# Shaping a minibinder against shikimate kinase

The starting design is a 73-residue helical minibinder that lays its first helix across a bacterial shikimate kinase, with its second helix in support.

Target: MTIFLFGVSNVGKTTTGELLSRKLEYDFYDLDEEVKKFYNTTLEDFVNTGSLEERDWKRGRVIDMVMRKKGNKVFSITPIAYPEHFNRYLACEDVLAIELQDSSEHIFDRPVFSDENDHVYKDDDYKNAHRDYYIREIKKDIWAYTPSFLRVKNKFYMDGDSPERVMERIVAEYGLK

Starting design: MSREKRLVKFALKSFEAYLKYLKKRGLNEEEIEELLEAFEKFEERVADLDDEELKERIKRLKEEIEKALREVQ

Predicted starting complex, target first:
């Protein structure tokens, strides 16, 4: 069984995927992390080298490598412009593909430091002072990556829920074991 | 190049690649209708783009999607 997680950057694919994999006792893979390991590169170097077609082809080789591994998996997928690199897996009976979605406001409002640091930023900090700018940029990501996810039939709206609630809702909705 | 223009180019290549994929696999009316609807929303969101070359690409790709839809109807 493989669960693909798609979605825009910062929607929470990795956090949700890690919780889901731990709950189900599945292995967890993140495409960006696997690309860095496979090609012995940084993400910065990878995205600045070659064409989008070449980078997506290289991403496809890494997807194939992960899919050849035995065992159940949760696999977080970076947006890919050329869908042939994952489309063949979407038809597999033992694959569940989910696009995680949320509003630009919910994505912006996700606390980053309140869970991992002793300090909590107030509403007037730098991030909140630039709210309109960041929300516009997140909206651009949402519409720019829409065509990448058209073949992903399961759309899951997170509705600002905590990662733990999202994980539990996913397990219940799709009957995962 | 601005971040917005890079995102528009990414989206256009993704729409183009998806249409090419559908043509290669065999056109399906429901999938082409879904693609066209998504493209029209994208077109609305970038209507004020200050780049005539990209606007022309958007226009031409819309025409290709519409042509593909007519071929399956």
């Amino acid at each position: 069984m493989t669960i693909f997680l798609f979605g825009v950057s910062n929607v929470g694919k990795t956090t949700t995927g890690e919780l889901l994999s731990r709950k189900l006792e599945y292995d967890f893979y993140d495409l960006d992390e696997e690309v860095k390991k496979f090609y012995n590169t940084t993400l910065e170097d990878f995205v600045n080298t070659g064409s989008l077609e070449e980078r997506d082809w290289k991403r496809g080789r890494v997807i194939d490598m992960v899919m050849r591994k035995k065992g159940n998996k949760v696999f977080s997928i970076t947006p890919i412009a050329y869908p042939e690199h994952f489309n063949r897996y979407l038809a597999c009976e033992d694959v569940l593909a989910i696009e995680l979605q949320d509003s630009s406001e919910h994505i912006f409002d996700r606390p980053v430091f309140s869970d991992e640091n002793d300090h909590v930023y107030k509403d007037d900090d730098y991030k909140n002072a630039h709210r309109d700018y960041y929300i516009r940029e997140i909206k651009k990501d949402i519409w720019a990556y829409t065509p990448s996810f058209l073949r992903v039939k399961n759309k899951f709206y997170m509705d600002g829920d905590s990662p733990e609630r999202v994980m539990e809702r996913i397990v219940a909705e799709y009957g995962l074991k | 190049m601005s971040r917005e223009k890079r995102l528009v180019k990414f989206a256009l290549k993704s729409f183009e690649a998806y249409l090419k994929y559908l043509k290669k696999r065999g056109l399906n009316e429901e999938e082409i209708e879904e693609l066209l609807e998504a493209f029209e929303k994208f077109e609305e969101r970038v209507a004020d783009l200050d780049d005539e070359e990209l606007k022309e690409r958007i226009k031409r790709l819309k025409e290709e999607i519409e042509k593909a839809l007519r071929e399956v109807q």

Binder Arg3 pairs with target Glu137 and Asp141, several side chains surround target Trp143, and binder Tyr21 reaches target Asn87 and Arg151. However plausible, all structures and binding effects here are computed, not measured.

Each trial mutates the parent sequence, the best binder so far, and its mutations carry forward only if predicted affinity rises. Residues belong to the binder unless marked as the target's.

## Trial 1

What follows from p.Ala11Trp, p.Phe15Gln and p.Tyr21Lys, where Ala11 touches target Ala144, Phe15 meets target Pro147, and Tyr21 hydrogen-bonds to target Arg151?

Predicted affinity falls sharply, and no reliable placement emerges. Tryptophan may be too bulky for position 11, though two aromatic rings also disappear.

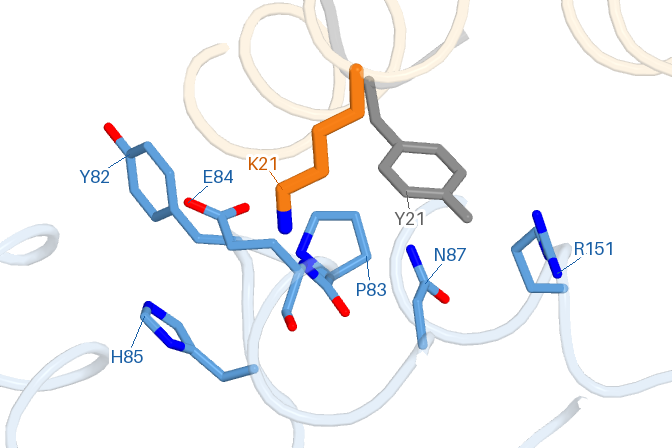
The p.Tyr21Lys mutation is overlaid on the parent's pose near target Asn87 and Arg151, with the old side chain gray, the new orange and target residues blue. Dashes in these pictures mark polar contacts in a single prediction; only those that persist from model to model count as bonds in the text.

## Trial 2

Lys13 touches target Leu52, Tyr21 meets target Asn87 and Arg151, and Leu35 grazes target Leu150. How do p.Lys13Asn, p.Tyr21Trp and p.Leu35Met fare?

Predicted affinity rises, making this the parent sequence. Asn13 meets target Tyr82, Trp21 spans target Glu84, Asn87 and Arg151, and Met35 settles against target Leu150. Arg25 no longer sits near target Arg151. Better packing and less repulsion may both help, but no mutation is isolated.

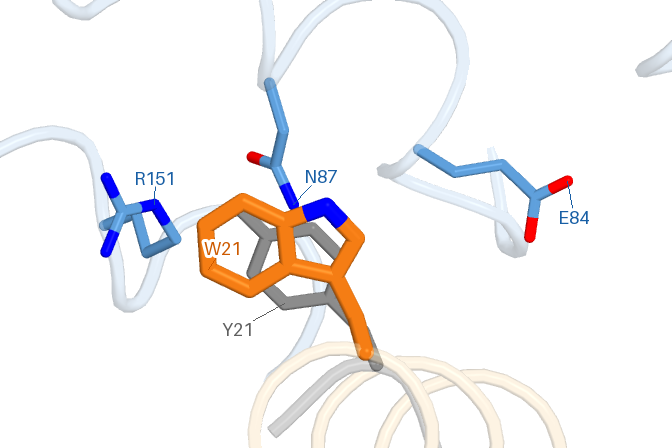
The p.Tyr21Trp mutation appears with target Glu84, Asn87 and Arg151.

## Trial 3

Ser14 hydrogen-bonds to the backbone of target Ala81, Ile32 has no lasting target contact, and Arg45 lies against target Trp143. What do p.Ser14Ala, p.Ile32Val and p.Arg45Glu do?

They raise predicted affinity and join the parent sequence. Ala14 fits against target Ala81 and Pro147, Glu45 retains target Trp143, and Glu34 gains target Leu150. A methyl group may suit position 14's nonpolar neighbors, although the other mutations could contribute.

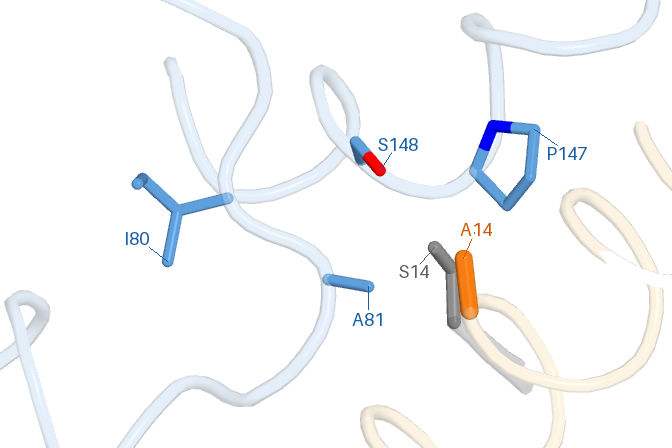
Target Ile80, Ala81, Pro147 and Ser148 are drawn around p.Ser14Ala.

## Trial 4

What happens with p.Glu4Arg, p.Ala14Met and p.Phe15Leu, given that Glu4 touches target Lys140 and Trp143, while Ala14 and Phe15 share target Pro147?

The fall in predicted affinity is steep, and the binder cannot be placed with confidence. Methionine may overfill the space at position 14.

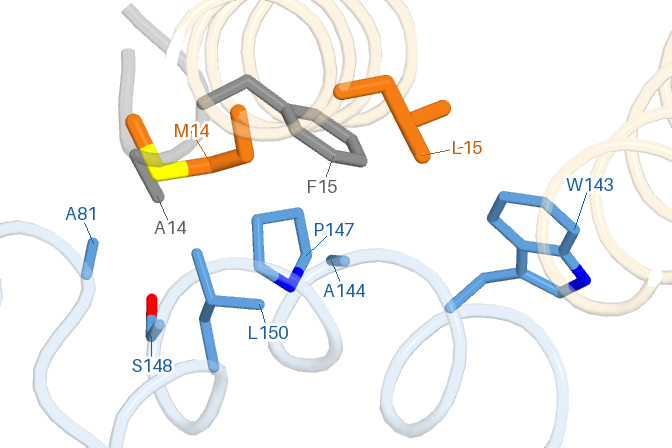
The p.Ala14Met and p.Phe15Leu mutations appear with target Ala81 and Pro147.

## Trial 5

Arg3 bridges target Glu137 and Asp141, Met35 touches target Leu150, and Val46 meets target Trp143. What comes of p.Arg3Ile, p.Met35Ser and p.Val46Ala?

Modelled affinity falls a long way. Ile3 and Ala46 make no lasting contact, and Ser35 only brushes target Leu150. Lost salt bridges and thinner packing probably add up.

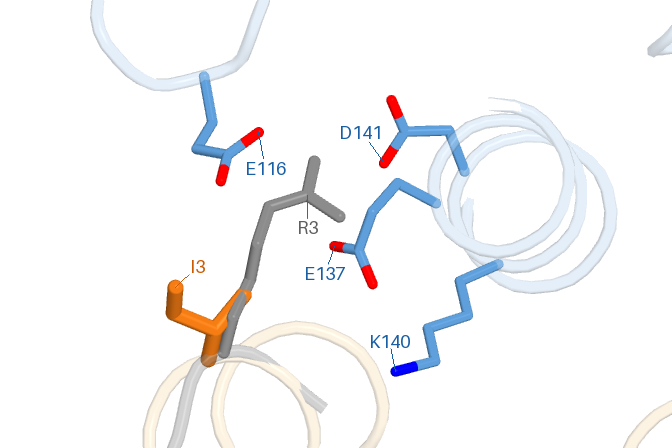
Target Glu137 and Asp141 are shown beside p.Arg3Ile.

## Trial 6

How does the design respond to p.Phe15Ile, p.Trp21Tyr and p.Glu45Val, where Phe15 contacts target Pro147, Trp21 now meets target Pro83 and Asn87, and Glu45 touches target Trp143?

Its predicted affinity falls sharply. The new residues keep those partners, but Glu4 and Leu7 lose target Trp143. Beta-branched isoleucine and valine may shift how the helices sit.

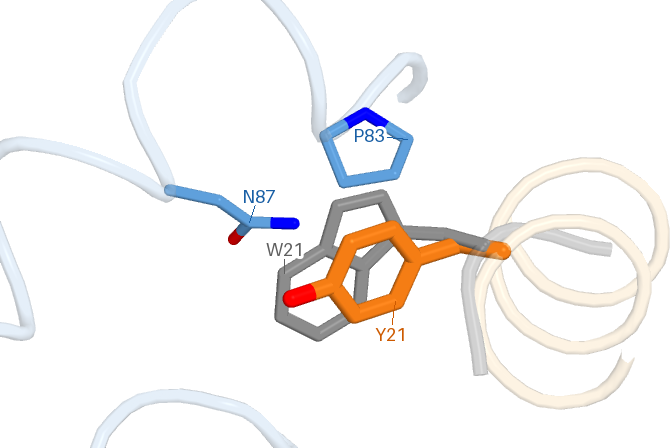
The p.Trp21Tyr mutation is shown with target Pro83 and Asn87.

## Trial 7

Glu4 touches target Lys140 and Trp143, Ala11 meets target Ala144, and Glu16 has no regular target partner. Where do p.Glu4Met, p.Ala11Ser and p.Glu16Ser lead?

Predicted affinity holds about level, so the parent sequence stays. Met4 keeps both contacts, Ser11 adds a hydrogen bond to the backbone of target Ala144, and Ser16 remains free. The new bond may merely repay the cost of burying a hydroxyl.

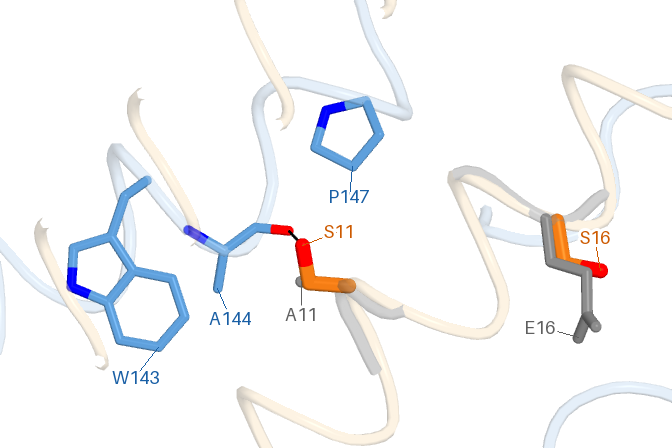
The p.Ala11Ser and p.Glu16Ser mutations appear with target Trp143, Ala144 and Pro147.

## Trial 8

What about p.Trp21Tyr, p.Glu45Asp and p.Arg57Glu, with Trp21 against target Pro83 and Asn87, Glu45 against target Trp143, and Arg57 off the interface in the third helix?

Little changes in predicted affinity. Tyr21 keeps only target Asn87, Asp45 retains target Trp143, and Arg3 gains a salt bridge to target Glu116. Tyrosine seems acceptable, which points to the other two mutations in trial 6.

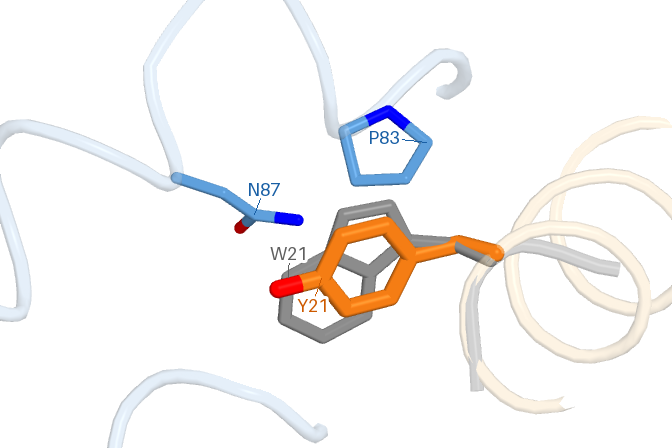
Target Pro83 and Asn87 accompany p.Trp21Tyr.

## Trial 9

Leu7 rests on target Lys140, Trp143 and Ala144, while Glu34 and Met35 share target Leu150. What results from p.Leu7Lys, p.Glu34Thr and p.Met35Leu?

Computed affinity falls. Lys7 forms salt bridges with target Glu137 and Asp141, but Arg3 loses the latter, and Thr34 and Leu35 scarcely reach target Leu150. Lysine may just compete with Arg3 while packing weakens elsewhere.

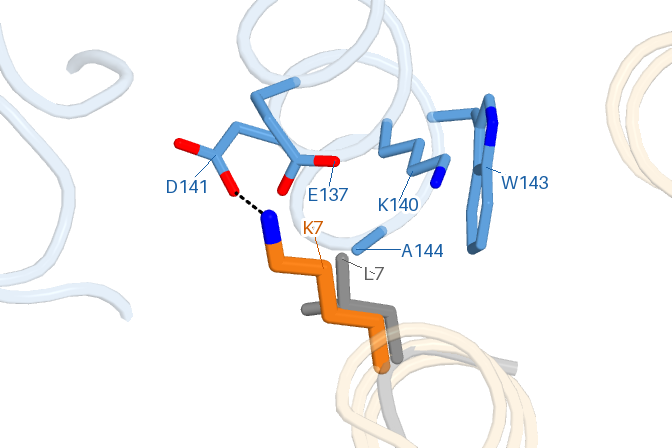
The p.Leu7Lys mutation is drawn with target Glu137, Asp141 and Trp143.

## Trial 10

Arg3 pairs with target Glu137 and Asp141, Leu7's partners include target Ala144, and Phe15 covers target Pro147. How do p.Arg3His, p.Leu7Ile and p.Phe15Tyr perform?

Together they lower predicted affinity. His3 only grazes target Glu137, Ile7 loses target Ala144, and Tyr15 keeps target Pro147. Shorter and mostly uncharged, histidine is probably a poor substitute for arginine.

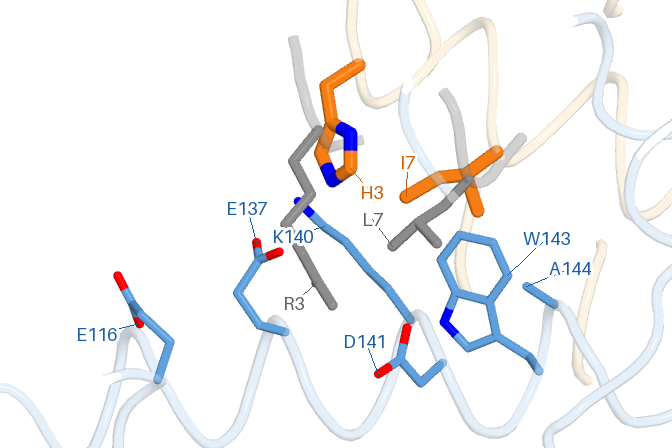
Target Glu137, Asp141 and Ala144 appear with p.Leu7Ile and p.Arg3His.

## Trial 11

What do p.Arg3Ala, p.Ala14Tyr and p.Glu31Lys bring, when Arg3 bridges target Glu137 and Asp141, Ala14 touches target Ala81 and Pro147, and Glu31 lacks a stable target contact?

They bring a large fall in predicted affinity, with no dependable bound structure. Alanine cannot form salt bridges, and tyrosine, like methionine earlier, may crowd position 14.

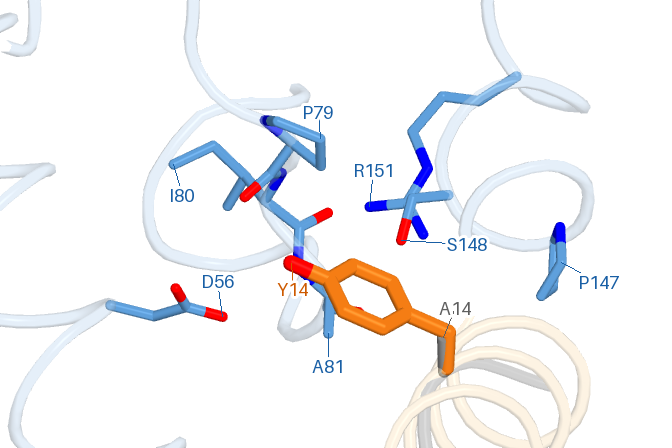
The p.Ala14Tyr mutation is overlaid on the parent's pose near target Ala81, Pro147 and Ser148.

## Trial 12

Glu4 lies along target Lys140 and Trp143, Glu34 against target Leu150, and Glu45 against target Trp143. What is the effect of p.Glu4Asp, p.Glu34Met and p.Glu45Asp?

Expected affinity falls steeply. Asp4 forms a salt bridge with target Lys140 but loses target Trp143 and approaches negatively charged target Glu137. Met34 hardly reaches target Leu150. Asp45 keeps its contact and appears tolerated in trial 8, so repulsion and lost packing at the other positions are likelier causes.

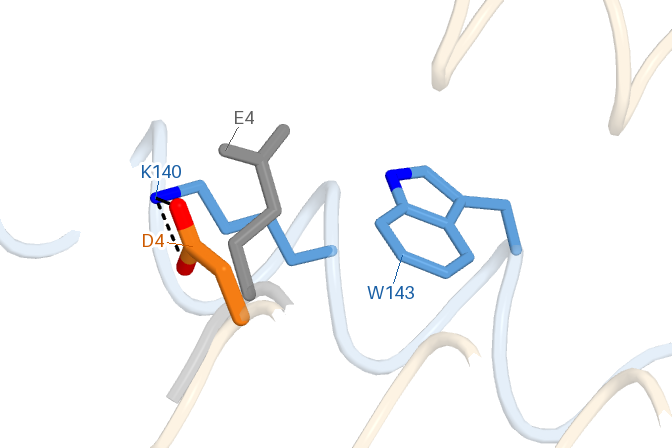
The p.Glu4Asp mutation appears beside target Lys140 and Trp143.

## Trial 13

Phe10 nestles among target Leu52, Pro79, Ala81 and Tyr145, Tyr18 covers target Leu150 and Arg151, and Glu31 is free. What follows p.Phe10Tyr, p.Tyr18Glu and p.Glu31Asp?

Predicted affinity falls. Tyr10 keeps only target Leu52, Glu18 trades target Leu150 for a hydrogen bond to target Asn87, and Asp31 pairs with target Arg151 and Lys153. The added polar contacts apparently cannot replace nonpolar packing.

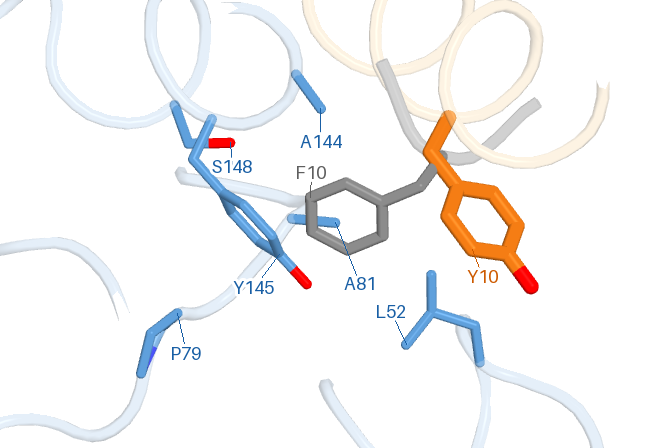
Target Leu52, Pro79, Ala81 and Tyr145 are drawn around p.Phe10Tyr.

## Trial 14

Leu7, Val8 and Glu45 all touch target Trp143. How do p.Leu7His, p.Val8Pro and p.Glu45Met turn out?

Modelled affinity falls heavily, leaving the binder's placement uncertain. Proline lacks the backbone hydrogen that helical bonding needs and may disrupt the first helix.

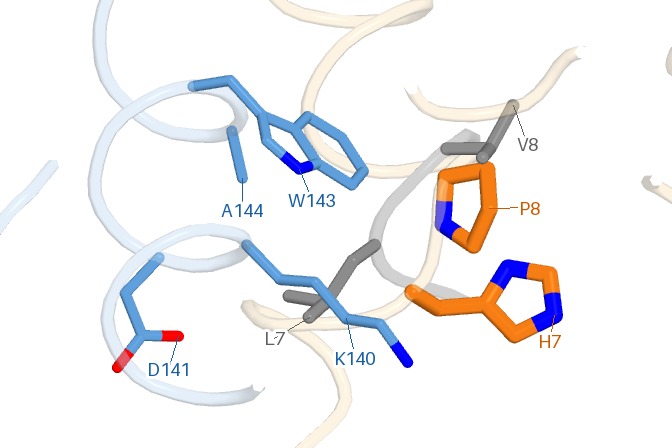
The p.Leu7His and p.Val8Pro mutations appear with target Lys140, Trp143 and Ala144.

## Trial 15

What changes with p.Glu4Ile, p.Phe15Leu and p.Ala38Gln, where Glu4 meets target Lys140 and Trp143, Phe15 touches target Pro147, and Ala38 faces target Leu150?

There is a fall in predicted affinity. Ile4 keeps only target Trp143, Leu15 retains target Pro147, and Gln38 reaches target Thr146, Pro147 and Leu150. Met35 loses target Leu150, perhaps displaced by glutamine, but the contacts give no clear explanation.

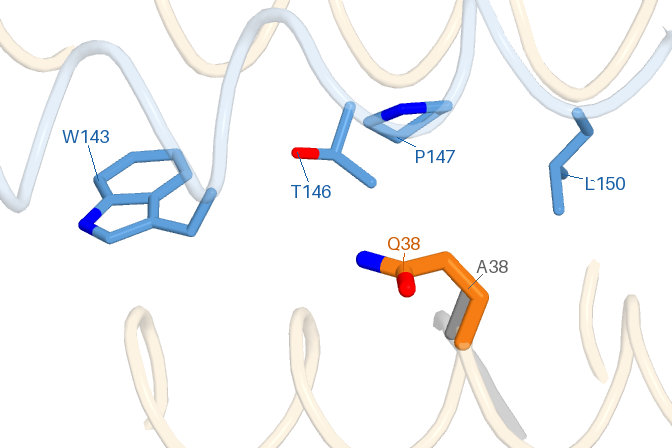
Target Thr146, Pro147 and Leu150 are shown with p.Ala38Gln.

## Trial 16

Leu7 and Val46 flank target Trp143, and Phe10's partners include target Pro79 and Ala81. What comes of p.Leu7Ser, p.Phe10Ile and p.Val46Ile?

Computed affinity falls. Ser7 and Ile46 touch only target Trp143, while Ile10 meets target Leu52, Ala144 and Tyr145 but misses target Pro79 and Ala81. Arg3 also loses target Asp141. Smaller side chains at 7 and 10 probably loosen the first helix's fit.

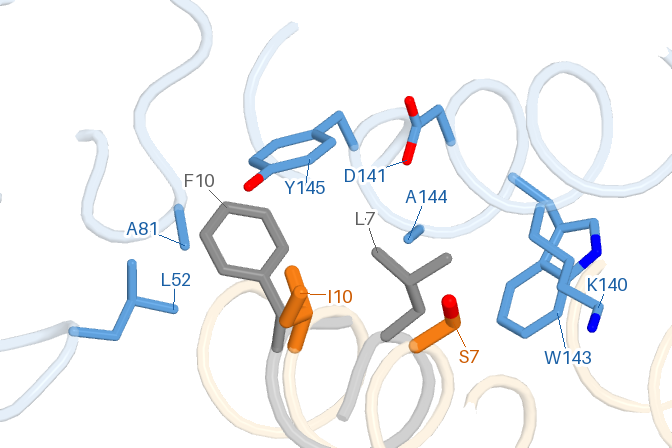
The p.Phe10Ile and p.Leu7Ser mutations appear with target Leu52, Trp143 and Tyr145.

## What the predictions favor

The best design combines p.Lys13Asn, p.Tyr21Trp and p.Leu35Met from trial 2 with p.Ser14Ala, p.Ile32Val and p.Arg45Glu from trial 3. Its predicted affinity is far above the start's, and its interface is confidently modelled.

Final design: MSREKRLVKFALNAFEAYLKWLKKRGLNEEEVEEMLEAFEKFEEEVADLDDEELKERIKRLKEEIEKALREVQ

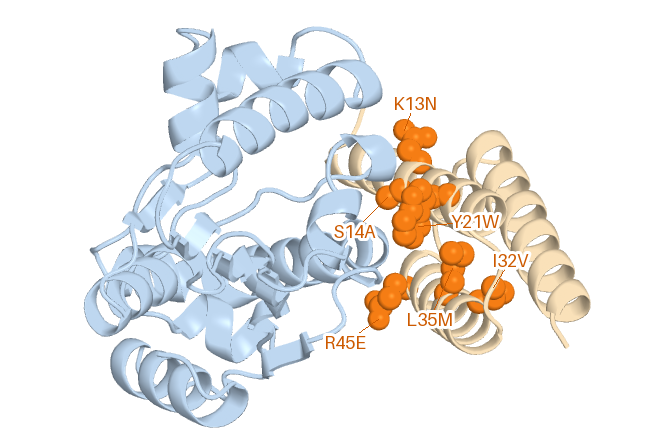
The final complex shows the target in pale blue and the binder in pale orange, with side chains that differ from the start as orange spheres.

Because the mutations come in groups, preferences at single positions are inferences. On the first helix, the predictions favor arginine at 3 for target Glu137 and Asp141, a long side chain at 4 and leucine at 7 beside target Trp143, and phenylalanine at 10 in the nonpolar pocket by target Leu52. Small residues suit 11 and 14, while Phe15, Tyr18 and an aromatic ring at 21 extend the packing toward target Asn87.

On the second helix, they favor keeping Glu34, Met35 and Ala38 around target Leu150, and Phe42, Val46 and an acidic residue at 45 against target Trp143. They disfavor bulk at 11 or 14, proline within the first helix, and new salt bridges gained at the expense of nonpolar packing.